Client: The target is a ParE-like toxin domain-containing protein: MTLSGNRIPLRIYIGATQILNRYRRGAVRPRRTYQHGYLSLRITHRWRLLSKDGGQHWEAMSHQRYNKELGV

The starting nanobody is: EVQLVESGGGLVQPGGSLRLSCAASGFTFSNYNMGWFRQAPGQEREFVALITKIGGPTDYSDSAKGRFTISRDNAKNTVYLQMNSLKPEDTGVYFCAATNLDYVSRDPSDYQYWGQGTQVTVSS

Here is the predicted structure of the unmutated complex.
Amino acid sequence: MTLSGNRIPLRIYIGATQILNRYRRGAVRPRRTYQHGYLSLRITHRWRLLSKDGGQHWEAMSHQRYNKELGV
Amino acid sequence: EVQLVESGGGLVQPGGSLRLSCAASGFTFSNYNMGWFRQAPGQEREFVALITKIGGPTDYSDSAKGRFTISRDNAKNTVYLQMNSLKPEDTGVYFCAATNLDYVSRDPSDYQYWGQGTQVTVSS
Repeated sequence: MTLSGNRIPLRIYIGATQILNRYRRGAVRPRRTYQHGYLSLRITHRWRLLSKDGGQHWEAMSHQRYNKELGV
Repeated sequence: EVQLVESGGGLVQPGGSLRLSCAASGFTFSNYNMGWFRQAPGQEREFVALITKIGGPTDYSDSAKGRFTISRDNAKNTVYLQMNSLKPEDTGVYFCAATNLDYVSRDPSDYQYWGQGTQVTVSS
């Protein structure tokens, strides 16, 4: 399981790592996106984690970019 | 004067391993995120790996994932890159870089300090 992200605030990247540790342990369930079936986790109100491969690779991104990735 | 000095490069056969080191001086090492970049002749410098100043969160390029491990030792002011399962495509000059920006970046233009580089050659 891997995490990536570009120009992500350091505190957000740290929070993403913590959330992915919880996901790995089964302590949090990701949401499935409606149109594409990707996995999604919320870091904060404005930051998201997205996995397009069922949870092997995760990218941290702004909510704005997350919406673009999902076509909204 | 800020200095980043890479070492540990060399010639290795495909499938081999190398450990790169980057010794830092002239700044407060624990306040900096550290990265490794590489450059093949005629190509732009590309991101390989980064480690945040708190030592836990890391990021890797797609080509490095699963084969390379970045680490840091703040007591020695040193960042490392363990490279396993090396391929000819990994050949290039490897640069250590430092940034104190308050965000994670794979972009070379966001890094303030650079080493001179160490050559890694993977060949039969």

Consultant: Every structure and binding effect here is a computed prediction, and nothing is measured.

Client: Numbering each chain sequentially, what does D107E in the binder's CDR3 do to the interaction?

Consultant: It is predicted to tighten it greatly. Asp107 forms a salt bridge with target Arg7, whereas Glu107 hydrogen-bonds to target Asn6. The charge is unchanged, so the extra reach probably suits this target loop. This mutant becomes the current lead.

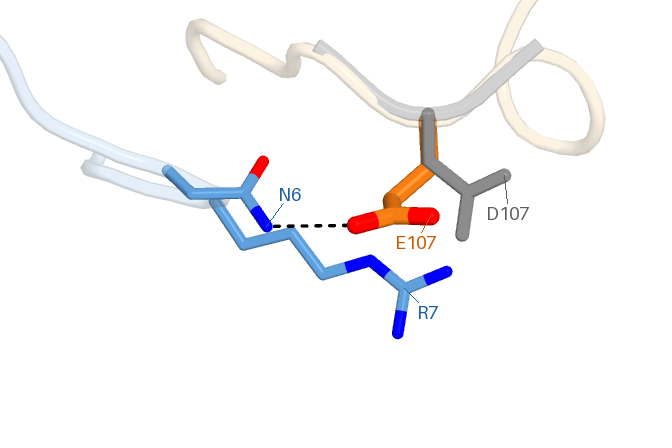
D107E beside target Asn6 and Arg7, with the old side chain gray, the new one orange and target residues blue. Each close-up shows one of several predicted models, with close polar atoms joined by dashes; the discussion ignores those that don't recur across predictions.

Client: Would the E107Y mutant bind less well than the current lead?

Consultant: Yes, less well, by prediction. Tyr107 still hydrogen-bonds to target Asn6 and rests against Asn6 and Arg7, while binder Val104 gains contact with target Ile8. The added packing may not repay the loss of negative charge near Arg7. Glu107 stays.

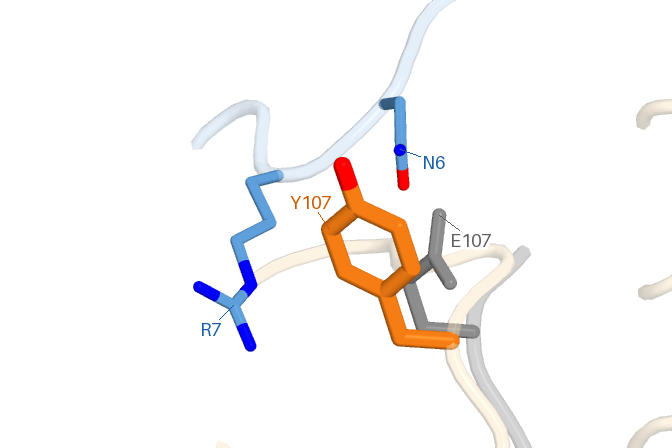
E107Y beside target Asn6 and Arg7.

Client: Would N33V, in CDR1, tighten or loosen the grip?

Consultant: Loosen it sharply, the predictions say. Asn33 only grazes target Leu10, yet with valine no reliable bound arrangement emerges. So slight a contact doesn't explain the loss.

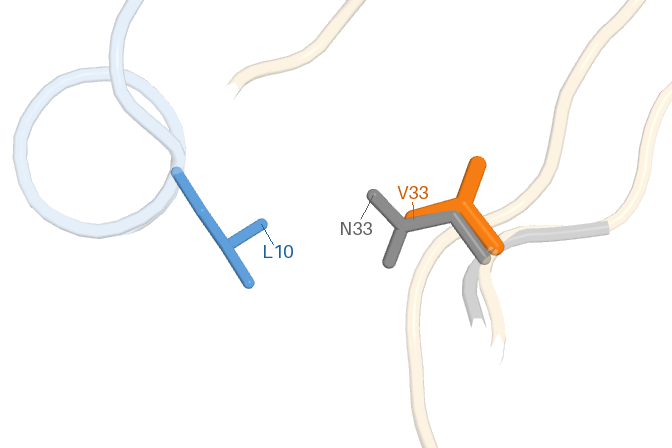
N33V near target Leu10.

Client: Say what D59W, in CDR2, does to the interaction.

Consultant: It greatly loosens the modelled interaction. Asp59 lies against target Ser4, and with tryptophan the binder cannot be placed with confidence. A bulky ring system may not fit where the short acid sits.

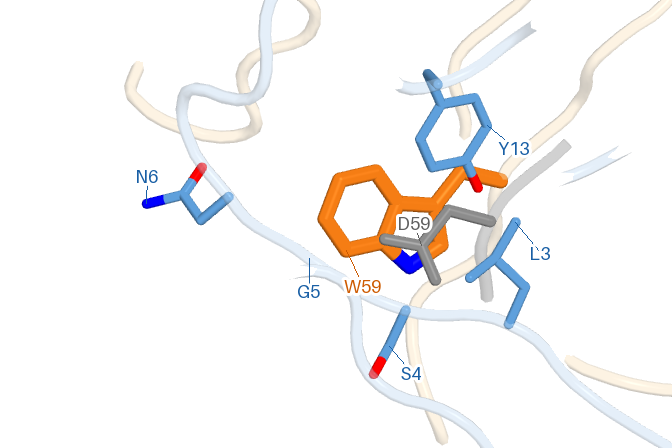
D59W with target Leu3, Ser4, Gly5, Asn6 and Tyr13.

Client: Would N33W bind less well than the current lead?

Consultant: Yes, predicted binding is far weaker. In place of Asn33's light touch on target Leu10, there is no dependable complex to inspect. Both valine and tryptophan fare badly, so perhaps the small polar side chain supports the binder's own loops.

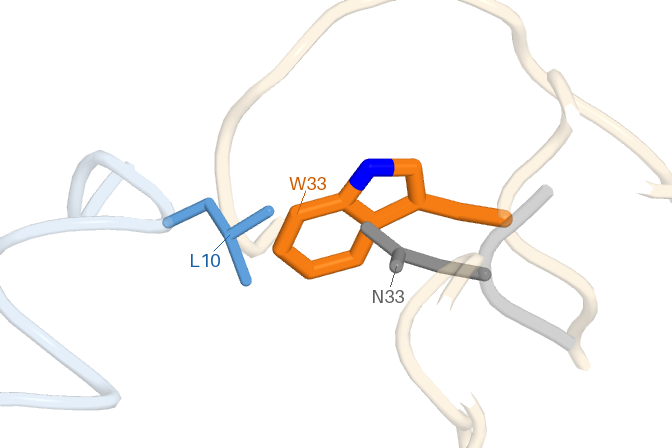
N33W near target Leu10.

Client: Would R106S, in CDR3, tighten or loosen the grip?

Consultant: It is expected to loosen it considerably. Arg106 leans on target Asn6 and hydrogen-bonds to it through its own backbone. Serine could in principle keep that bond, but the mutant's placement is uncertain, which suggests the side chain matters too.

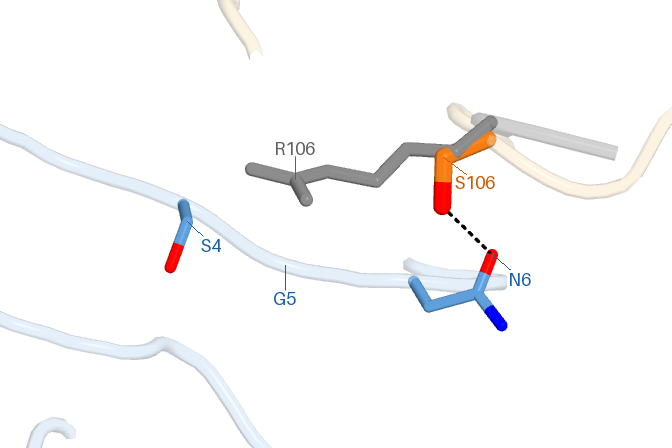
R106S beside target Ser4, Gly5 and Asn6.

Client: What does S105F do to the interaction?

Consultant: It loosens it severely in the predictions. Ser105, in CDR3, just brushes target Asn6 and Arg7, and phenylalanine leaves no convincing binding mode. Its neighbors make backbone hydrogen bonds to the target, which a large ring might disrupt.

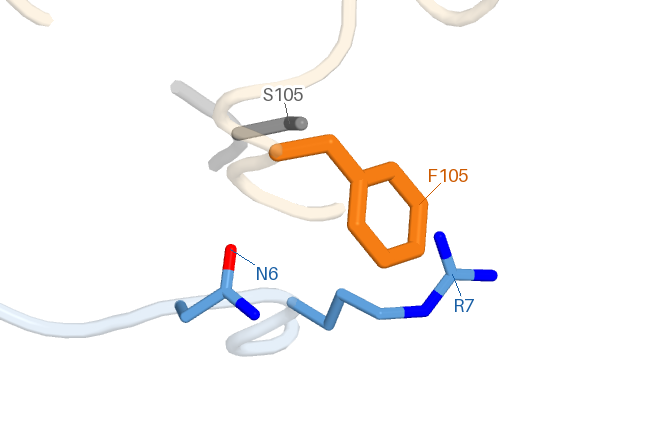
S105F beside target Asn6 and Arg7.

Client: Would the R106T mutant bind less well than the current lead?

Consultant: Yes, the computed binding is weaker. Thr106 keeps the backbone hydrogen bond to target Asn6 and adds a side-chain one, but loses arginine's packing there. Taken with serine, this suggests that a long side chain lying against Asn6 is worth more than a short hydroxyl-bearing one.

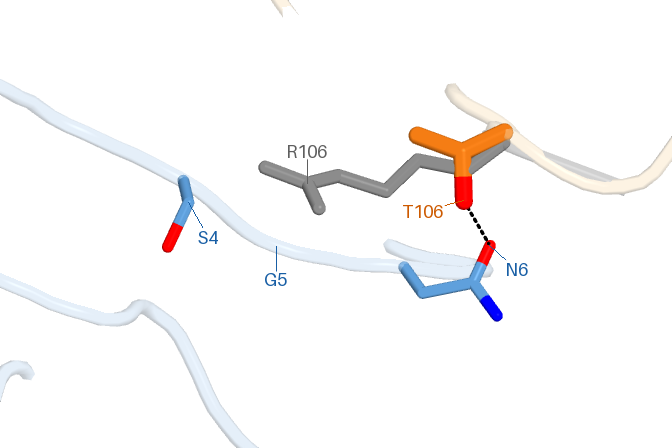
R106T beside target Ser4, Gly5 and Asn6.

Client: Would N33D/D102T/Y103W tighten or loosen the grip?

Consultant: Loosen it greatly, as modelled. In the current lead, Asn33 skims target Leu10, CDR3's Asp102 pairs backbone to backbone with Leu10, and Tyr103 rests on target Arg7 and Pro9. The mutant has no trustworthy placement, and no single replacement can be blamed.

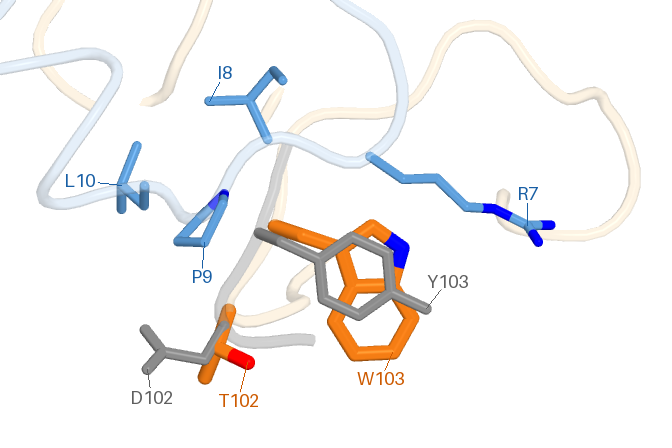
Y103W and D102T with target Arg7, Ile8, Pro9 and Leu10.

Client: Say what P57L, in CDR2, does to the interaction.

Consultant: It tightens the predicted interaction. Pro57 sits against Tyr13 and Ile14 on the target's helix. Leu57 keeps those contacts and reaches Thr17, while binder Ile54 gains contact with target Leu10. The longer, flexible hydrophobic side chain probably covers this helix face better. The current lead now carries D107E/P57L.

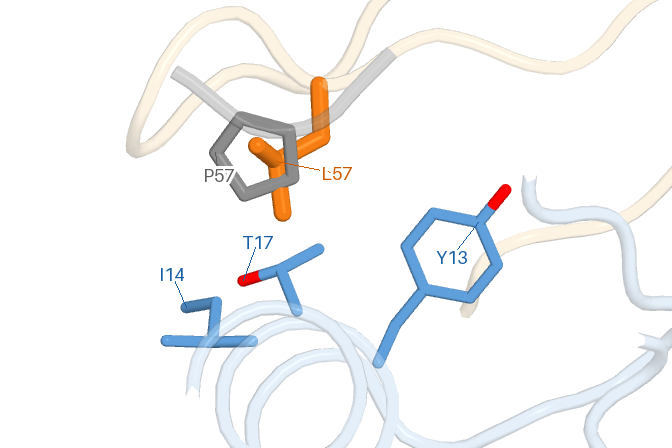
P57L against target Tyr13, Ile14 and Thr17.

Client: Would T52F bind less well than that lead?

Consultant: Yes, much less well, by prediction. Thr52, in CDR2, nestles against target Leu10, and with phenylalanine no clear complex forms in the model. Leucine would be a natural partner for the ring, so lack of room is a plausible cause.

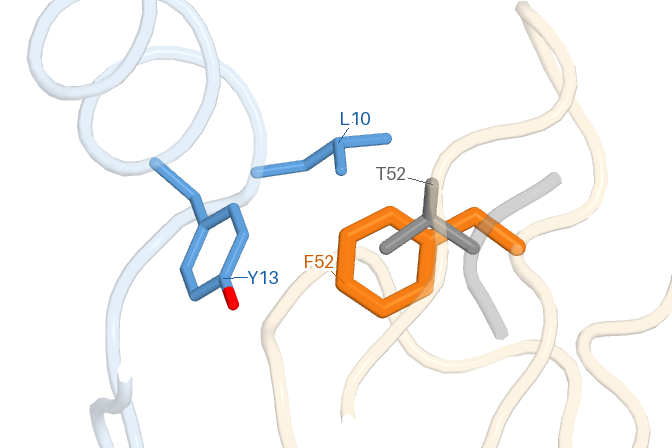
T52F near target Leu10 and Tyr13.

Client: Would Y103M/V104L/S105Q tighten or loosen the grip?

Consultant: The expected grip is far looser. In the current lead, Tyr103 contacts target Ile8 and Pro9, and Ser105 lightly meets Asn6 and Arg7. Between them, Val104 pairs its backbone with target Arg7 and Ile8 and touches Tyr13. The mutant's position is unresolved. Rewriting this CDR3 stretch may upset the pairing, but the replacements' effects can't be separated.

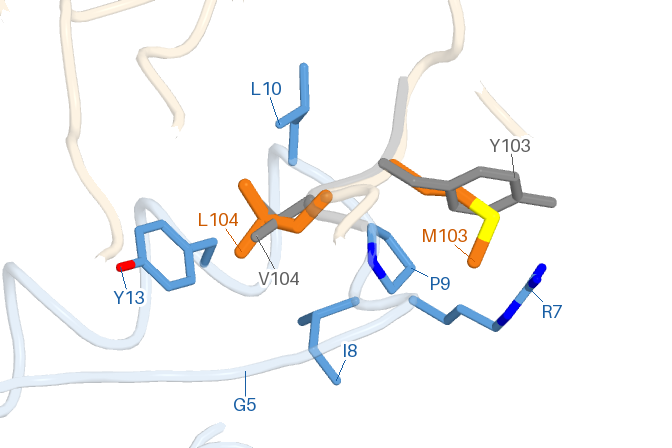
V104L and Y103M with target Gly5, Arg7, Ile8, Pro9, Leu10 and Tyr13.

Client: What does I54T/L57F/S105G do to the interaction?

Consultant: It is predicted to weaken it greatly. Binder Ile54 covers target Leu10 and Ile14, Leu57 covers Tyr13, Ile14 and Thr17, and Ser105 sits at the edge of the target loop. The mutant gives no reliable contacts to compare. Lost hydrophobic surface, a crowding ring or a floppier CDR3 could each contribute.

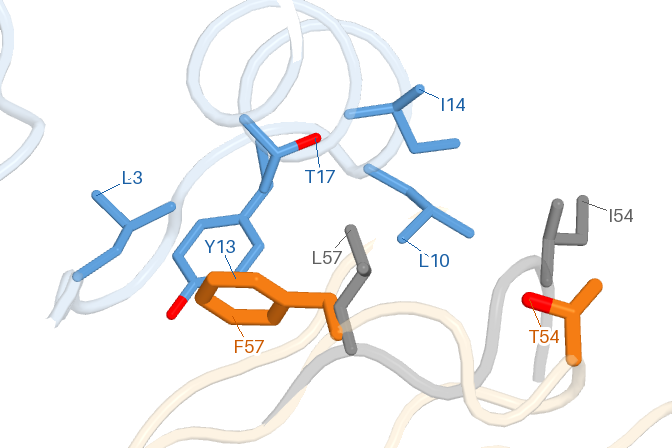
L57F and I54T, with the mutant laid onto the earlier design's pose, near target Leu3, Leu10, Tyr13, Ile14 and Thr17.

Client: Would N31S/Y103T/S109E bind less well than the current lead?

Consultant: No, it is predicted to bind better. In CDR3, Ser109 hardly reaches target Arg7, whereas Glu109 forms a salt bridge with it. Thr103 lies against Arg7 in place of tyrosine's contacts with target Ile8 and Pro9, and binder Val104 picks up target Leu10. Position 31, in CDR1, makes no consistent contact either way. The salt bridge is an appealing explanation, but no mutant isolates it. All three replacements join the current lead.

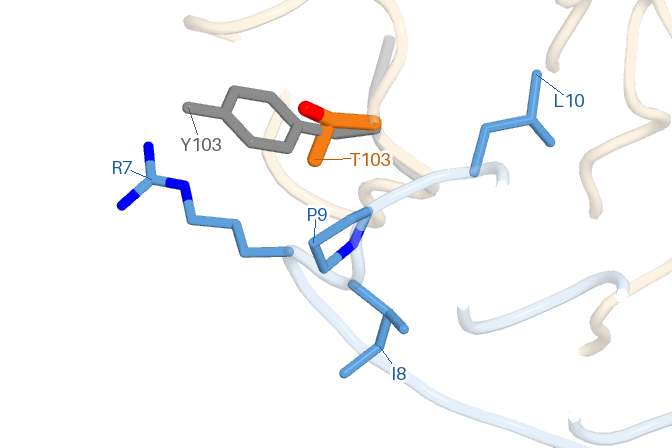
Y103T with target Arg7, Ile8, Pro9 and Leu10.

Client: Would I54Y, in CDR2, tighten or loosen the grip?

Consultant: Loosen it, according to the model. Ile54 spans target Leu10 and Ile14, while Tyr54 keeps only Leu10. A branched aliphatic side chain seems to fit between these helix residues better than a flat ring. Ile54 stays.

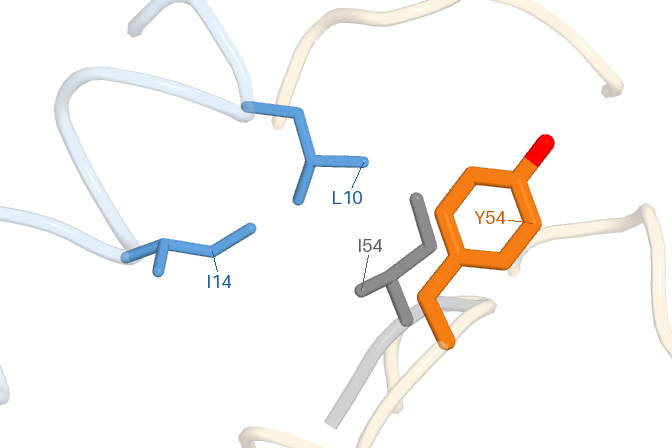
I54Y beside target Leu10 and Ile14.

Client: Say what V104Y does to the interaction.

Consultant: It loosens the computed interaction a great deal. Tyr104 keeps valine's backbone pairing with target Arg7 and Ile8 and its contacts with Leu10 and Tyr13. It also touches target Gly5 and hydrogen-bonds to Tyr13, and binder Thr103 gains contact with Ile8. But in CDR2, Thr58 loses its backbone hydrogen bond to target Tyr13, and Asp59 loses both its contact with Ser4 and its hydrogen bond to the Gly5 backbone. The larger ring apparently makes its local gains by displacing CDR2, so Val104 stays.

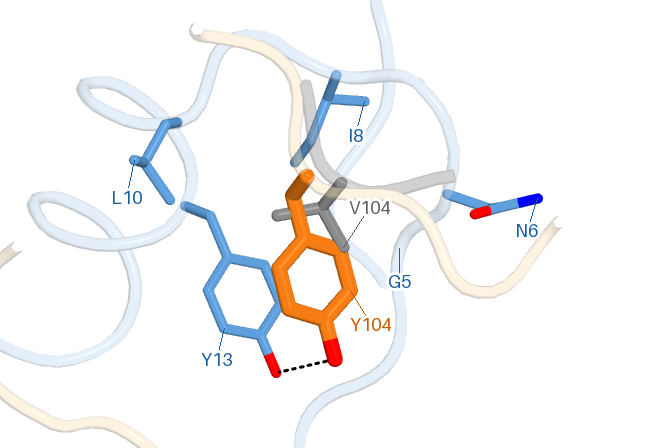
V104Y with target Gly5, Asn6, Ile8, Leu10 and Tyr13.

Client: Which design comes out best overall?

Consultant: The one carrying N31S/P57L/Y103T/D107E/S109E. It is predicted to bind far better than the start, with a confidently modelled interface.

Its sequence is: EVQLVESGGGLVQPGGSLRLSCAASGFTFSSYNMGWFRQAPGQEREFVALITKIGGLTDYSDSAKGRFTISRDNAKNTVYLQMNSLKPEDTGVYFCAATNLDTVSREPEDYQYWGQGTQVTVSS

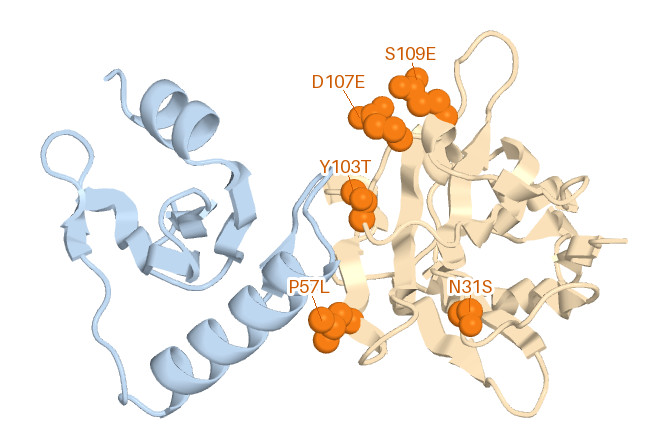
The whole final complex, with the target pale blue, the binder pale orange and side chains that differ from the start as orange spheres.

Client: What does this target want from a binder?

Consultant: On the target's helix, at Leu10, Tyr13, Ile14 and Thr17, the predictions favor moderately sized, nonaromatic CDR2 side chains: a small Thr52 and aliphatic Ile54 and Leu57. Binder Lys53 also rests on Leu10, Thr58's backbone holds Tyr13, and a short Asp59 meets target Ser4 and Gly5.

Along the target's loop and into Leu10, they favor backbone hydrogen bonds from binder Asp102, Val104 and Arg106, with a compact side chain at 104 and a long one at 106. They also favor acids around target Asn6 and Arg7: Glu107 bonds to Asn6, while Glu109 and Asp110 form salt bridges with Arg7. Glu109 and Thr103 are supported only as part of a combination.

The predictions argue against aromatic replacements at binder positions 52, 54, 59, 104, 105 and 107, against shortening Arg106, and against hydrophobic replacements for Asn33. A residue with little target contact is not necessarily free to change, and added contacts need weighing against those lost elsewhere.